Side chains at the interface of an antibody Fv with Immunity protein 50

The target is Immunity protein 50, or possibly one domain of it: MILEFNELPWSDATLVAVSVDRSNPGNQDEVVVHVRWPDGRNEQVTFVECRGARLALNFGVLGEDTIERAYVDDGSEVLADCRQRWAASGVLLPELQCFRIETCTTGSSLDILAMSWQVDPQ

The starting Fv, with heavy (HC) and light (LC) chains each numbered sequentially, is: VH: EVKLEESGGGLVQPGGSMKLSCAASGFKFNRHSINWVRQSPEKGLEWVAEIKSRTNNYAIYYAESVKERFTILRDDSKSSVYLQMNSLRAEDTGIYYCSRQPRGYSSNKNDLVFVWGAGTTVTVSS VL: DIQMTQSPTSLSASVGETVTITCRTSENIFTYLTWYQQKQGKSPQVLVYNADYLQDGVPSRFSGSGSGTQYSLKINSLQPEDFGTYYCQHYGKYPYTFGGGTKLEIK

Every structure and outcome here reflects how a computational model sees the interface, and none comes from an experiment.

Step 1 is HC Asn56His + HC Arg103Leu, and it is predicted to be severely damaging. In the starting design, HC Asn56 in CDR-H2 hydrogen bonds to target Gln44, while HC Arg103 in CDR-H3 only grazes target Asp120 and Pro121. The variant cannot be placed reliably on the target, so there are no new contacts to interpret. A histidine ring may be unable to reproduce the amide's hydrogen bond, but either substitution could be responsible. The starting design remains the reference, the best design so far, on which the next step is built.

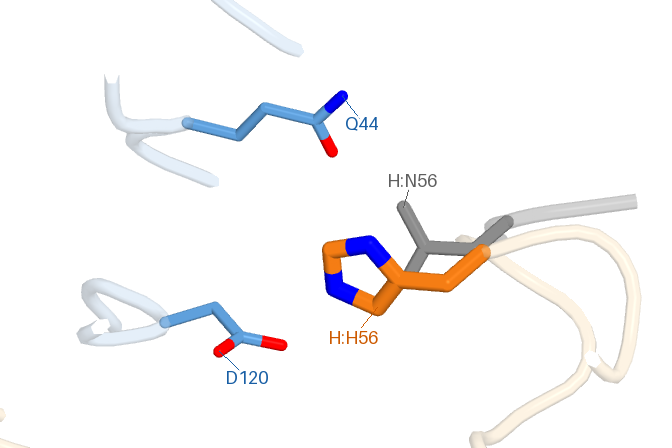
HC Asn56His near target Gln44 and Asp120, with the old side chain in gray, the new one in orange and target residues in blue. Each close-up shows one of several predicted models, with close polar atoms joined by dashes; the discussion ignores those that don't recur across predictions.

Step 2, HC Gly104Thr + HC Phe114Leu in CDR-H3, is expected to enhance affinity. HC Gly104 makes only glancing contact with target Val119 and Asp120. Threonine hydrogen bonds to target Glu43, packs against Glu43 and Val119, and forms a main-chain hydrogen bond with Val119. This suits a residue that offers both a hydroxyl and a methyl group and favors an extended backbone. Nearby, HC Arg103 gains a salt bridge to target Asp120, while HC Tyr105 loses its packing on target Ile2. HC position 114 has no lasting contact with either side chain, so threonine is the likelier contributor, although the step does not isolate it. Both substitutions enter the reference.

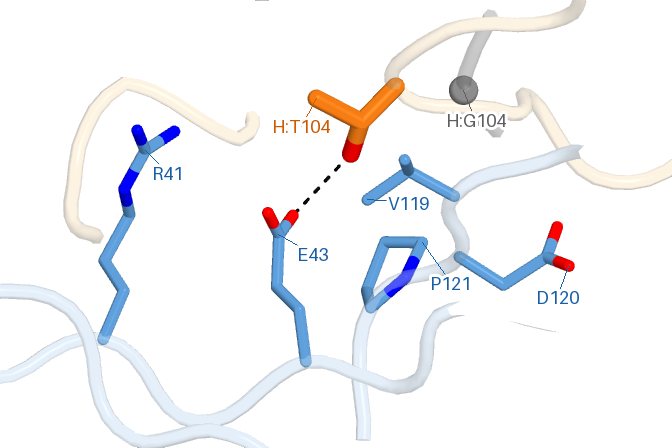
HC Gly104Thr with target Arg41, Glu43, Val119, Asp120 and Pro121.

Step 3 makes HC Arg54Lys + HC Thr55Leu in CDR-H2, and the predicted effect is negative. HC Arg54 forms a salt bridge with target Asp21, hydrogen bonds to Ser23 and rests against Asn24 and Gln28. Lysine keeps the charge but hardly reaches Ser23 and Gln28. HC Thr55 hydrogen bonds to target Gln28 and Glu30, whereas leucine has no polar group to offer and merely brushes the surface. LC Thr31 picks up a hydrogen bond to target Arg41, but the loss of polar contacts in CDR-H2 probably outweighs it. The reference is unchanged.

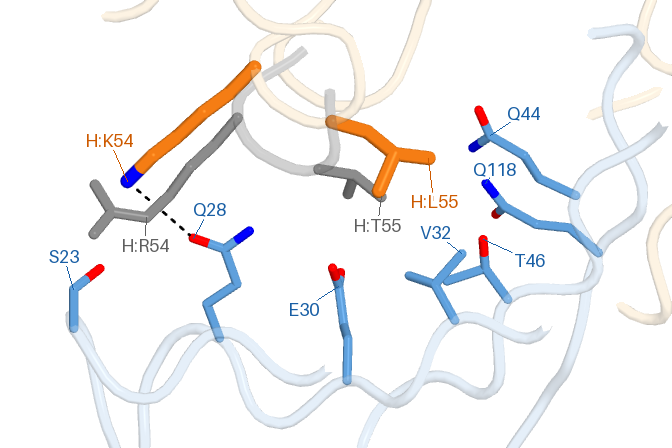
HC Arg54Lys + HC Thr55Leu with target residues including Ser23, Gln28, Glu30 and Gln44.

Step 4 is HC Arg103Val alone, which outperforms the reference in silico. Arginine packs on target Gln118 and Asp120 and pairs with the charge of Asp120, while valine only skims residues 118 to 120. The position's own contacts therefore do not explain the gain. Elsewhere, HC Arg31 gains a backbone hydrogen bond to target Gln118, and HC Tyr105 adds packing on target Pro9 and a hydrogen bond to Arg41. A compact, beta-branched residue may help the loop settle against the target strand, and an exposed salt bridge is often worth little once the cost of shedding water is paid. Valine is carried forward.

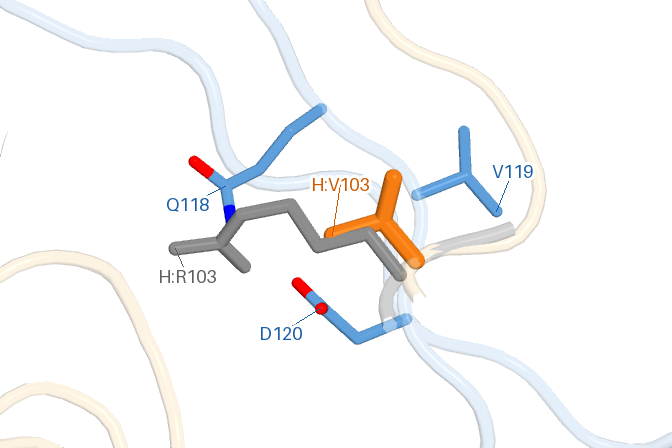
HC Arg103Val beside target Gln118, Val119 and Asp120.

Step 5 combines HC Pro102Phe + LC Tyr32Val + LC Tyr53Leu and is expected to reduce affinity sharply. LC Tyr32 in CDR-L1 lies against target Arg41, Glu43 and Pro121 and hydrogen bonds to Glu43. Valine retains just a faint contact with Arg41. In CDR-L2, LC Tyr53 packs on target Met1, a contact that leucine does not maintain. HC position 102 is marginal to target Pro121 before and after, though removing proline could loosen CDR-H3, and HC Tyr105 does lose its new contacts with target Pro9 and Arg41. Losing LC Tyr32 is the most visible change, but the blame cannot be divided. None of these is kept.

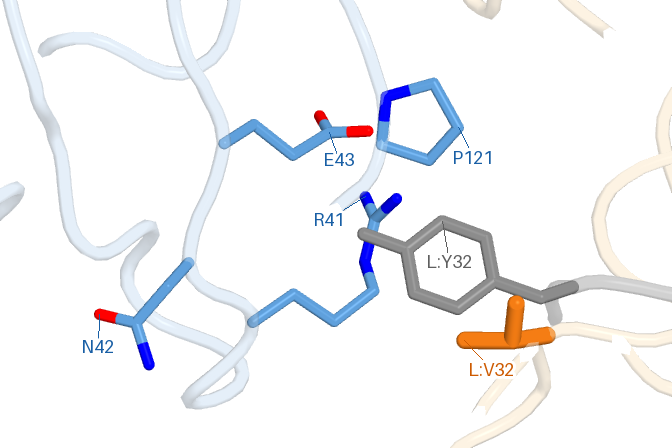
LC Tyr32Val with target Arg41, Asn42, Glu43 and Pro121.

Step 6, LC Phe30Tyr in CDR-L1, is predicted to be tolerated, with no clear gain or loss. Phenylalanine rests on target Gly40 and Arg41. Tyrosine does the same and extends to Asp39, but its hydroxyl finds no hydrogen bond on the target. The extra reach seems to add little, and the reference keeps phenylalanine.

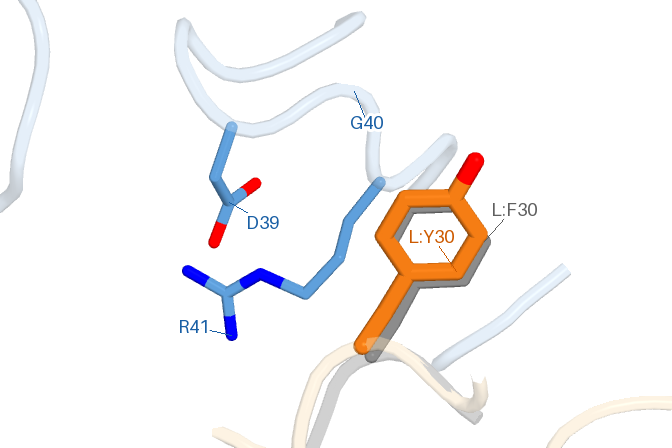
LC Phe30Tyr next to target Asp39, Gly40 and Arg41.

Step 7 changes the same position with LC Phe30Gly, and the variant performs about as well as the reference in silico. The packing on target Gly40 and Arg41 disappears with the ring, while neighboring LC Thr31 gains a hydrogen bond to Arg41. That bond may compensate, or the ring may contribute little in the first place. Read together with step 6, this shows that a side chain can touch the target without the model depending on it. Phenylalanine again stays.

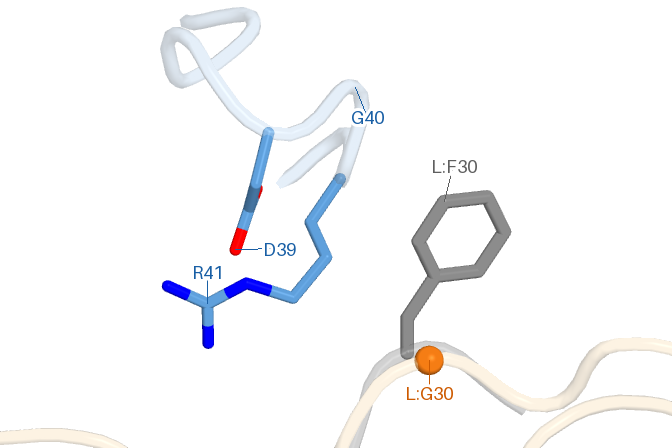
LC Phe30Gly next to target Asp39, Gly40 and Arg41.

For step 8, HC Thr104Asn + HC Ser107Gly + LC Tyr53Val, the predicted effect is strongly negative. Asparagine at HC 104 preserves the hydrogen bonds to target Glu43 and Val119, but packs on Pro121 instead of on those residues. HC Ser107 packs on target Trp117 and bonds to its backbone through both side chain and main chain, and glycine keeps only the main-chain bond. LC Val53 scarcely meets target Met1, and HC Tyr105 again loses target Pro9 and Arg41. Since the main-chain bonds survive, lost packing and a more flexible loop are plausible causes. The reference stands.

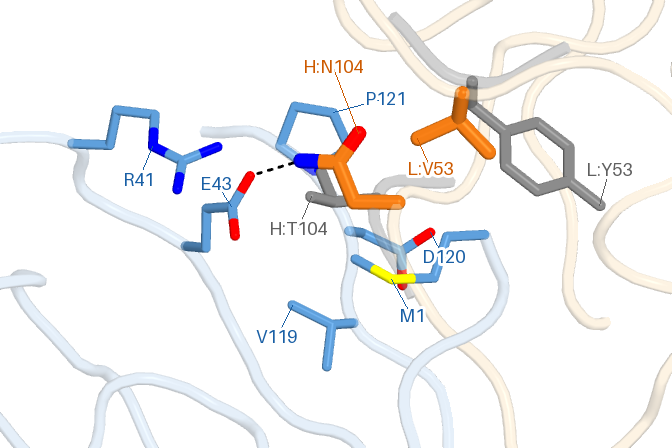
HC Thr104Asn + LC Tyr53Val with target residues including Met1, Glu43, Val119 and Pro121.

Step 9, HC Thr104Phe + HC Tyr105Phe + HC Ser107Thr, underperforms by a wide margin in silico. The model finds no dependable binding arrangement. In the reference, these residues fasten CDR-H3 to the target strand at Trp117 and Val119, with HC Tyr105 also packing on target Leu8 and Pro9. Phenylalanine at HC 104 cannot hydrogen bond to target Glu43 and may be too bulky, at 105 it lacks a hydroxyl, and threonine at 107 adds a methyl close to the strand. Which of these matters is unresolved, and all are discarded.

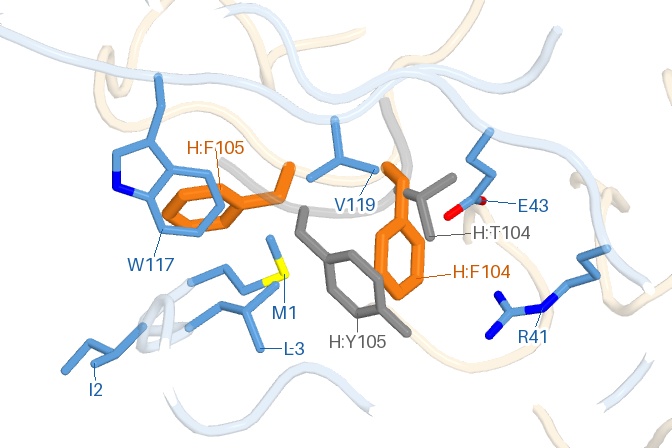
HC Thr104Phe + HC Tyr105Phe with target residues including Arg41, Glu43, Trp117 and Val119.

Step 10 introduces HC Asn56Lys + HC Val103Thr + HC Val113Asp and is predicted to be damaging. Lysine gives up the hydrogen bond from HC Asn56 to target Gln44 and bonds to the backbone of Pro121 instead. HC Arg54 also shifts, trading contacts with target Asn24 and Gln28 for the backbone of Asn27. HC Thr103 stays as loosely engaged as valine. HC position 113 has no persistent target contact either way, although a new charge there could disturb the base of the loop. As in step 1, replacing HC Asn56 accompanies a loss without being isolated. The reference does not change.

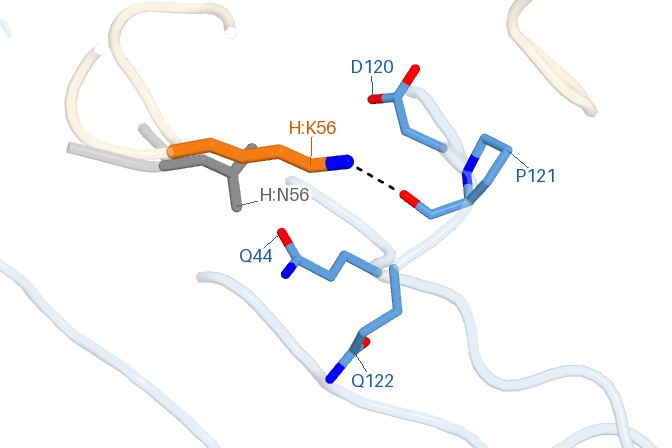
HC Asn56Lys with target Gln44, Asp120, Pro121 and Gln122.

Step 11 is HC Arg31Asn in CDR-H1, and it is expected to leave affinity essentially unchanged. Asparagine exchanges packing on target Val48 for a hydrogen bond to Glu30, and the backbone hydrogen bond to Gln118 persists. HC Lys28 gains a salt bridge with target Glu49, while HC Tyr105 loses its bond to target Arg41. These exchanges appear to balance, which suggests that the tyrosine's bond to Arg41 is not essential. Arginine is retained.

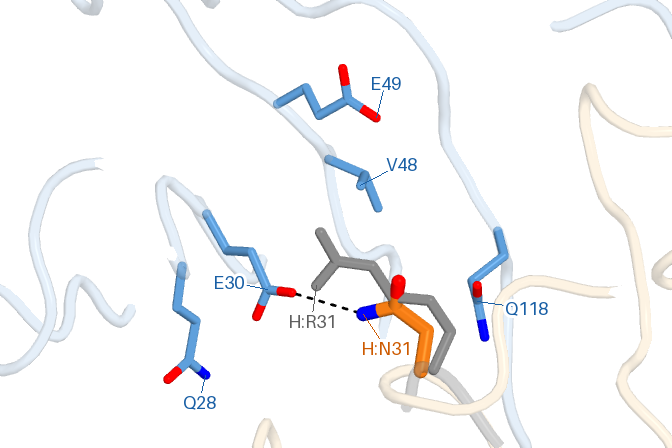
HC Arg31Asn with target Gln28, Glu30, Val48, Glu49 and Gln118.

Step 12, HC Tyr105Ile + LC Tyr53Asp, is predicted to be highly damaging. Isoleucine keeps the main-chain bond to target Val119 and packs on Leu3, Trp117 and Val119, but no longer reaches Leu8, Pro9 or Arg41. A short, branched side chain probably fills this largely hydrophobic site less well than a ring. LC Asp53 still packs on target Met1 and gains a hydrogen bond to its backbone, though it brings a charge close to a nonpolar side chain and may share the blame. Both tyrosines remain in the reference.

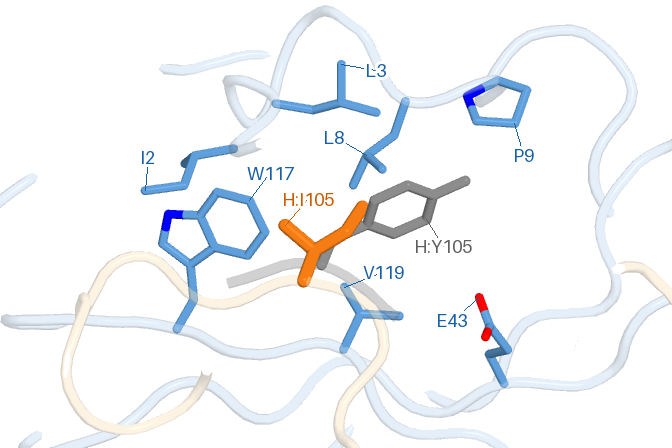
HC Tyr105Ile with target residues including Leu3, Leu8, Pro9, Trp117 and Val119.

Step 13 pairs HC Thr104Gly + LC Phe30Gly, and the expected result is a large reduction in affinity. No trustworthy complex is obtained. LC Phe30Gly alone is neutral on this same reference in step 7, so the evidence points to HC Thr104, with its hydrogen bonds and packing at target Glu43 and Val119. The starting design does form a modelled complex with glycine at HC 104, so the severity may depend on the accompanying substitutions. Neither glycine is adopted.

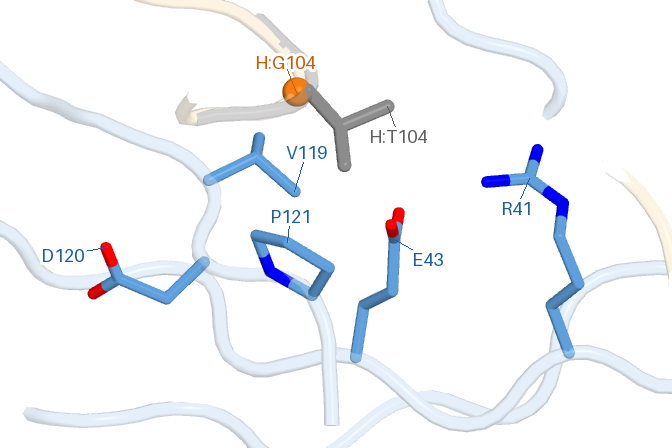
HC Thr104Gly with target Arg41, Glu43, Val119, Asp120 and Pro121.

Step 14, HC Arg54Thr + HC Tyr105Trp + HC Leu112Tyr, is predicted to be advantageous. Tryptophan keeps the main-chain bond to target Val119 and the packing on Leu8, Pro9, Trp117 and Val119, and its larger ring also reaches Ile2 and Trp37. The tyrosine's bond to target Arg41 is gone, but LC Thr31 and the backbone of LC Phe30 now bond to that residue. In CDR-H3, HC Leu112 contacts only target Met1, whereas tyrosine adds Leu3 and a hydrogen bond to the backbone of Ile2. HC Thr54 gives up target Ser23 and Asn24 but holds Gln28 through both side chain and backbone, so a positive charge is apparently unnecessary there. Fuller coverage of the target's hydrophobic N-terminal region is a reasonable explanation, though no substitution can be credited alone. All three join the reference.

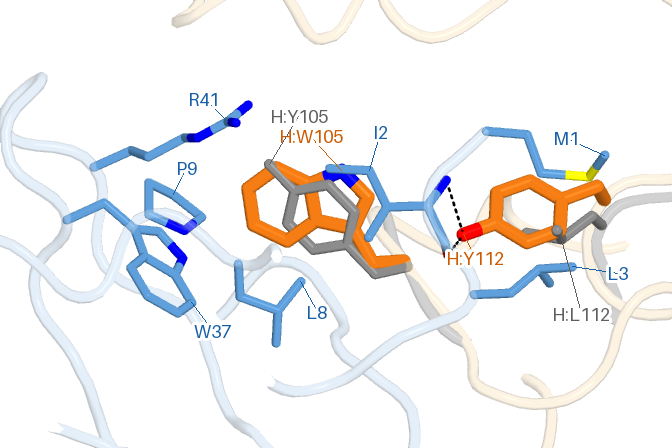
HC Tyr105Trp + HC Leu112Tyr with target residues including Met1, Ile2, Leu3, Leu8, Pro9 and Trp37.

Step 15 is HC Ser107Ala, and the predicted effect is neutral. Alanine loses the side-chain hydrogen bond to the backbone of target Trp117 but keeps the main-chain bond and the packing. HC Arg31 meanwhile trades a hydrogen bond to target Gln118 for a salt bridge with Glu49. The serine hydroxyl thus seems dispensable in this setting, and a small side chain that still packs appears sufficient. The reference keeps serine.

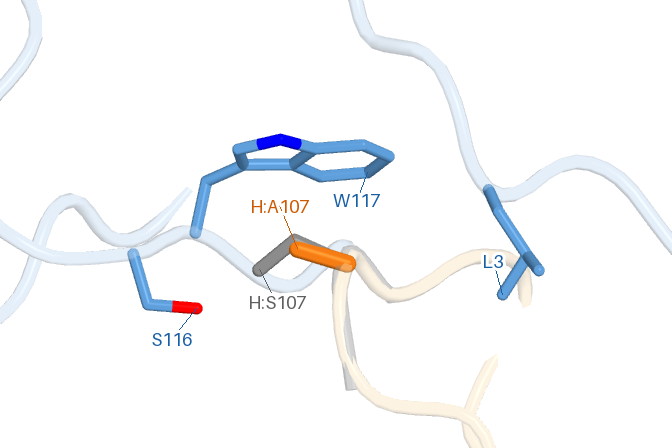
HC Ser107Ala beside target Leu3, Ser116 and Trp117.

The best design overall is the reference from step 14. It carries HC Arg54Thr + HC Arg103Val + HC Gly104Thr + HC Tyr105Trp + HC Leu112Tyr + HC Phe114Leu with an unchanged LC. It far outperforms the starting design in silico, and its interface is modelled with confidence.

Its sequence is: VH: EVKLEESGGGLVQPGGSMKLSCAASGFKFNRHSINWVRQSPEKGLEWVAEIKSTTNNYAIYYAESVKERFTILRDDSKSSVYLQMNSLRAEDTGIYYCSRQPVTWSSNKNDYVLVWGAGTTVTVSS VL: DIQMTQSPTSLSASVGETVTITCRTSENIFTYLTWYQQKQGKSPQVLVYNADYLQDGVPSRFSGSGSGTQYSLKINSLQPEDFGTYYCQHYGKYPYTFGGGTKLEIK

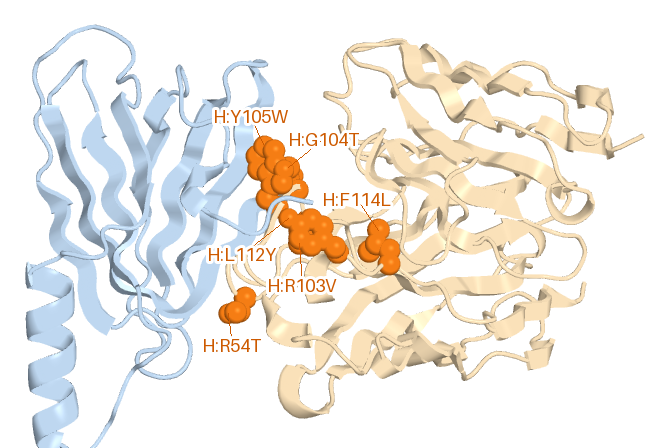
The whole final complex, with the target in pale blue, the binder in pale orange and side chains that differ from the start as orange spheres.

For this target, the predictions favor a CDR-H3 that pairs its main chain with target Trp117 and Val119. HC 104 is best served by threonine, which can both hydrogen bond to target Glu43 and pack on Val119. HC 105 suits a large aromatic, with tryptophan spanning target Ile2, Leu8, Pro9, Trp37, Trp117 and Val119, and the best design adds HC Tyr112 over target Met1 and Leu3. Valine is preferred to arginine at HC 103, and either serine or alanine serves at HC 107.

Around this core, the predictions favor short polar residues in CDR-H2, with HC Thr54, Thr55 and Asn56 addressing target Gln28, Glu30 and Gln44. They also support keeping LC Tyr32 against target Arg41, Glu43 and Pro121, and LC Tyr53 against target Met1. LC 30 and HC 31 accept the alternatives tried. The changes to avoid are glycine, asparagine or phenylalanine at HC 104, a smaller aliphatic residue at HC 105, larger replacements at HC 55 or 56, and removal of those LC tyrosines, bearing in mind that each of these warnings comes from substitutions made in combination.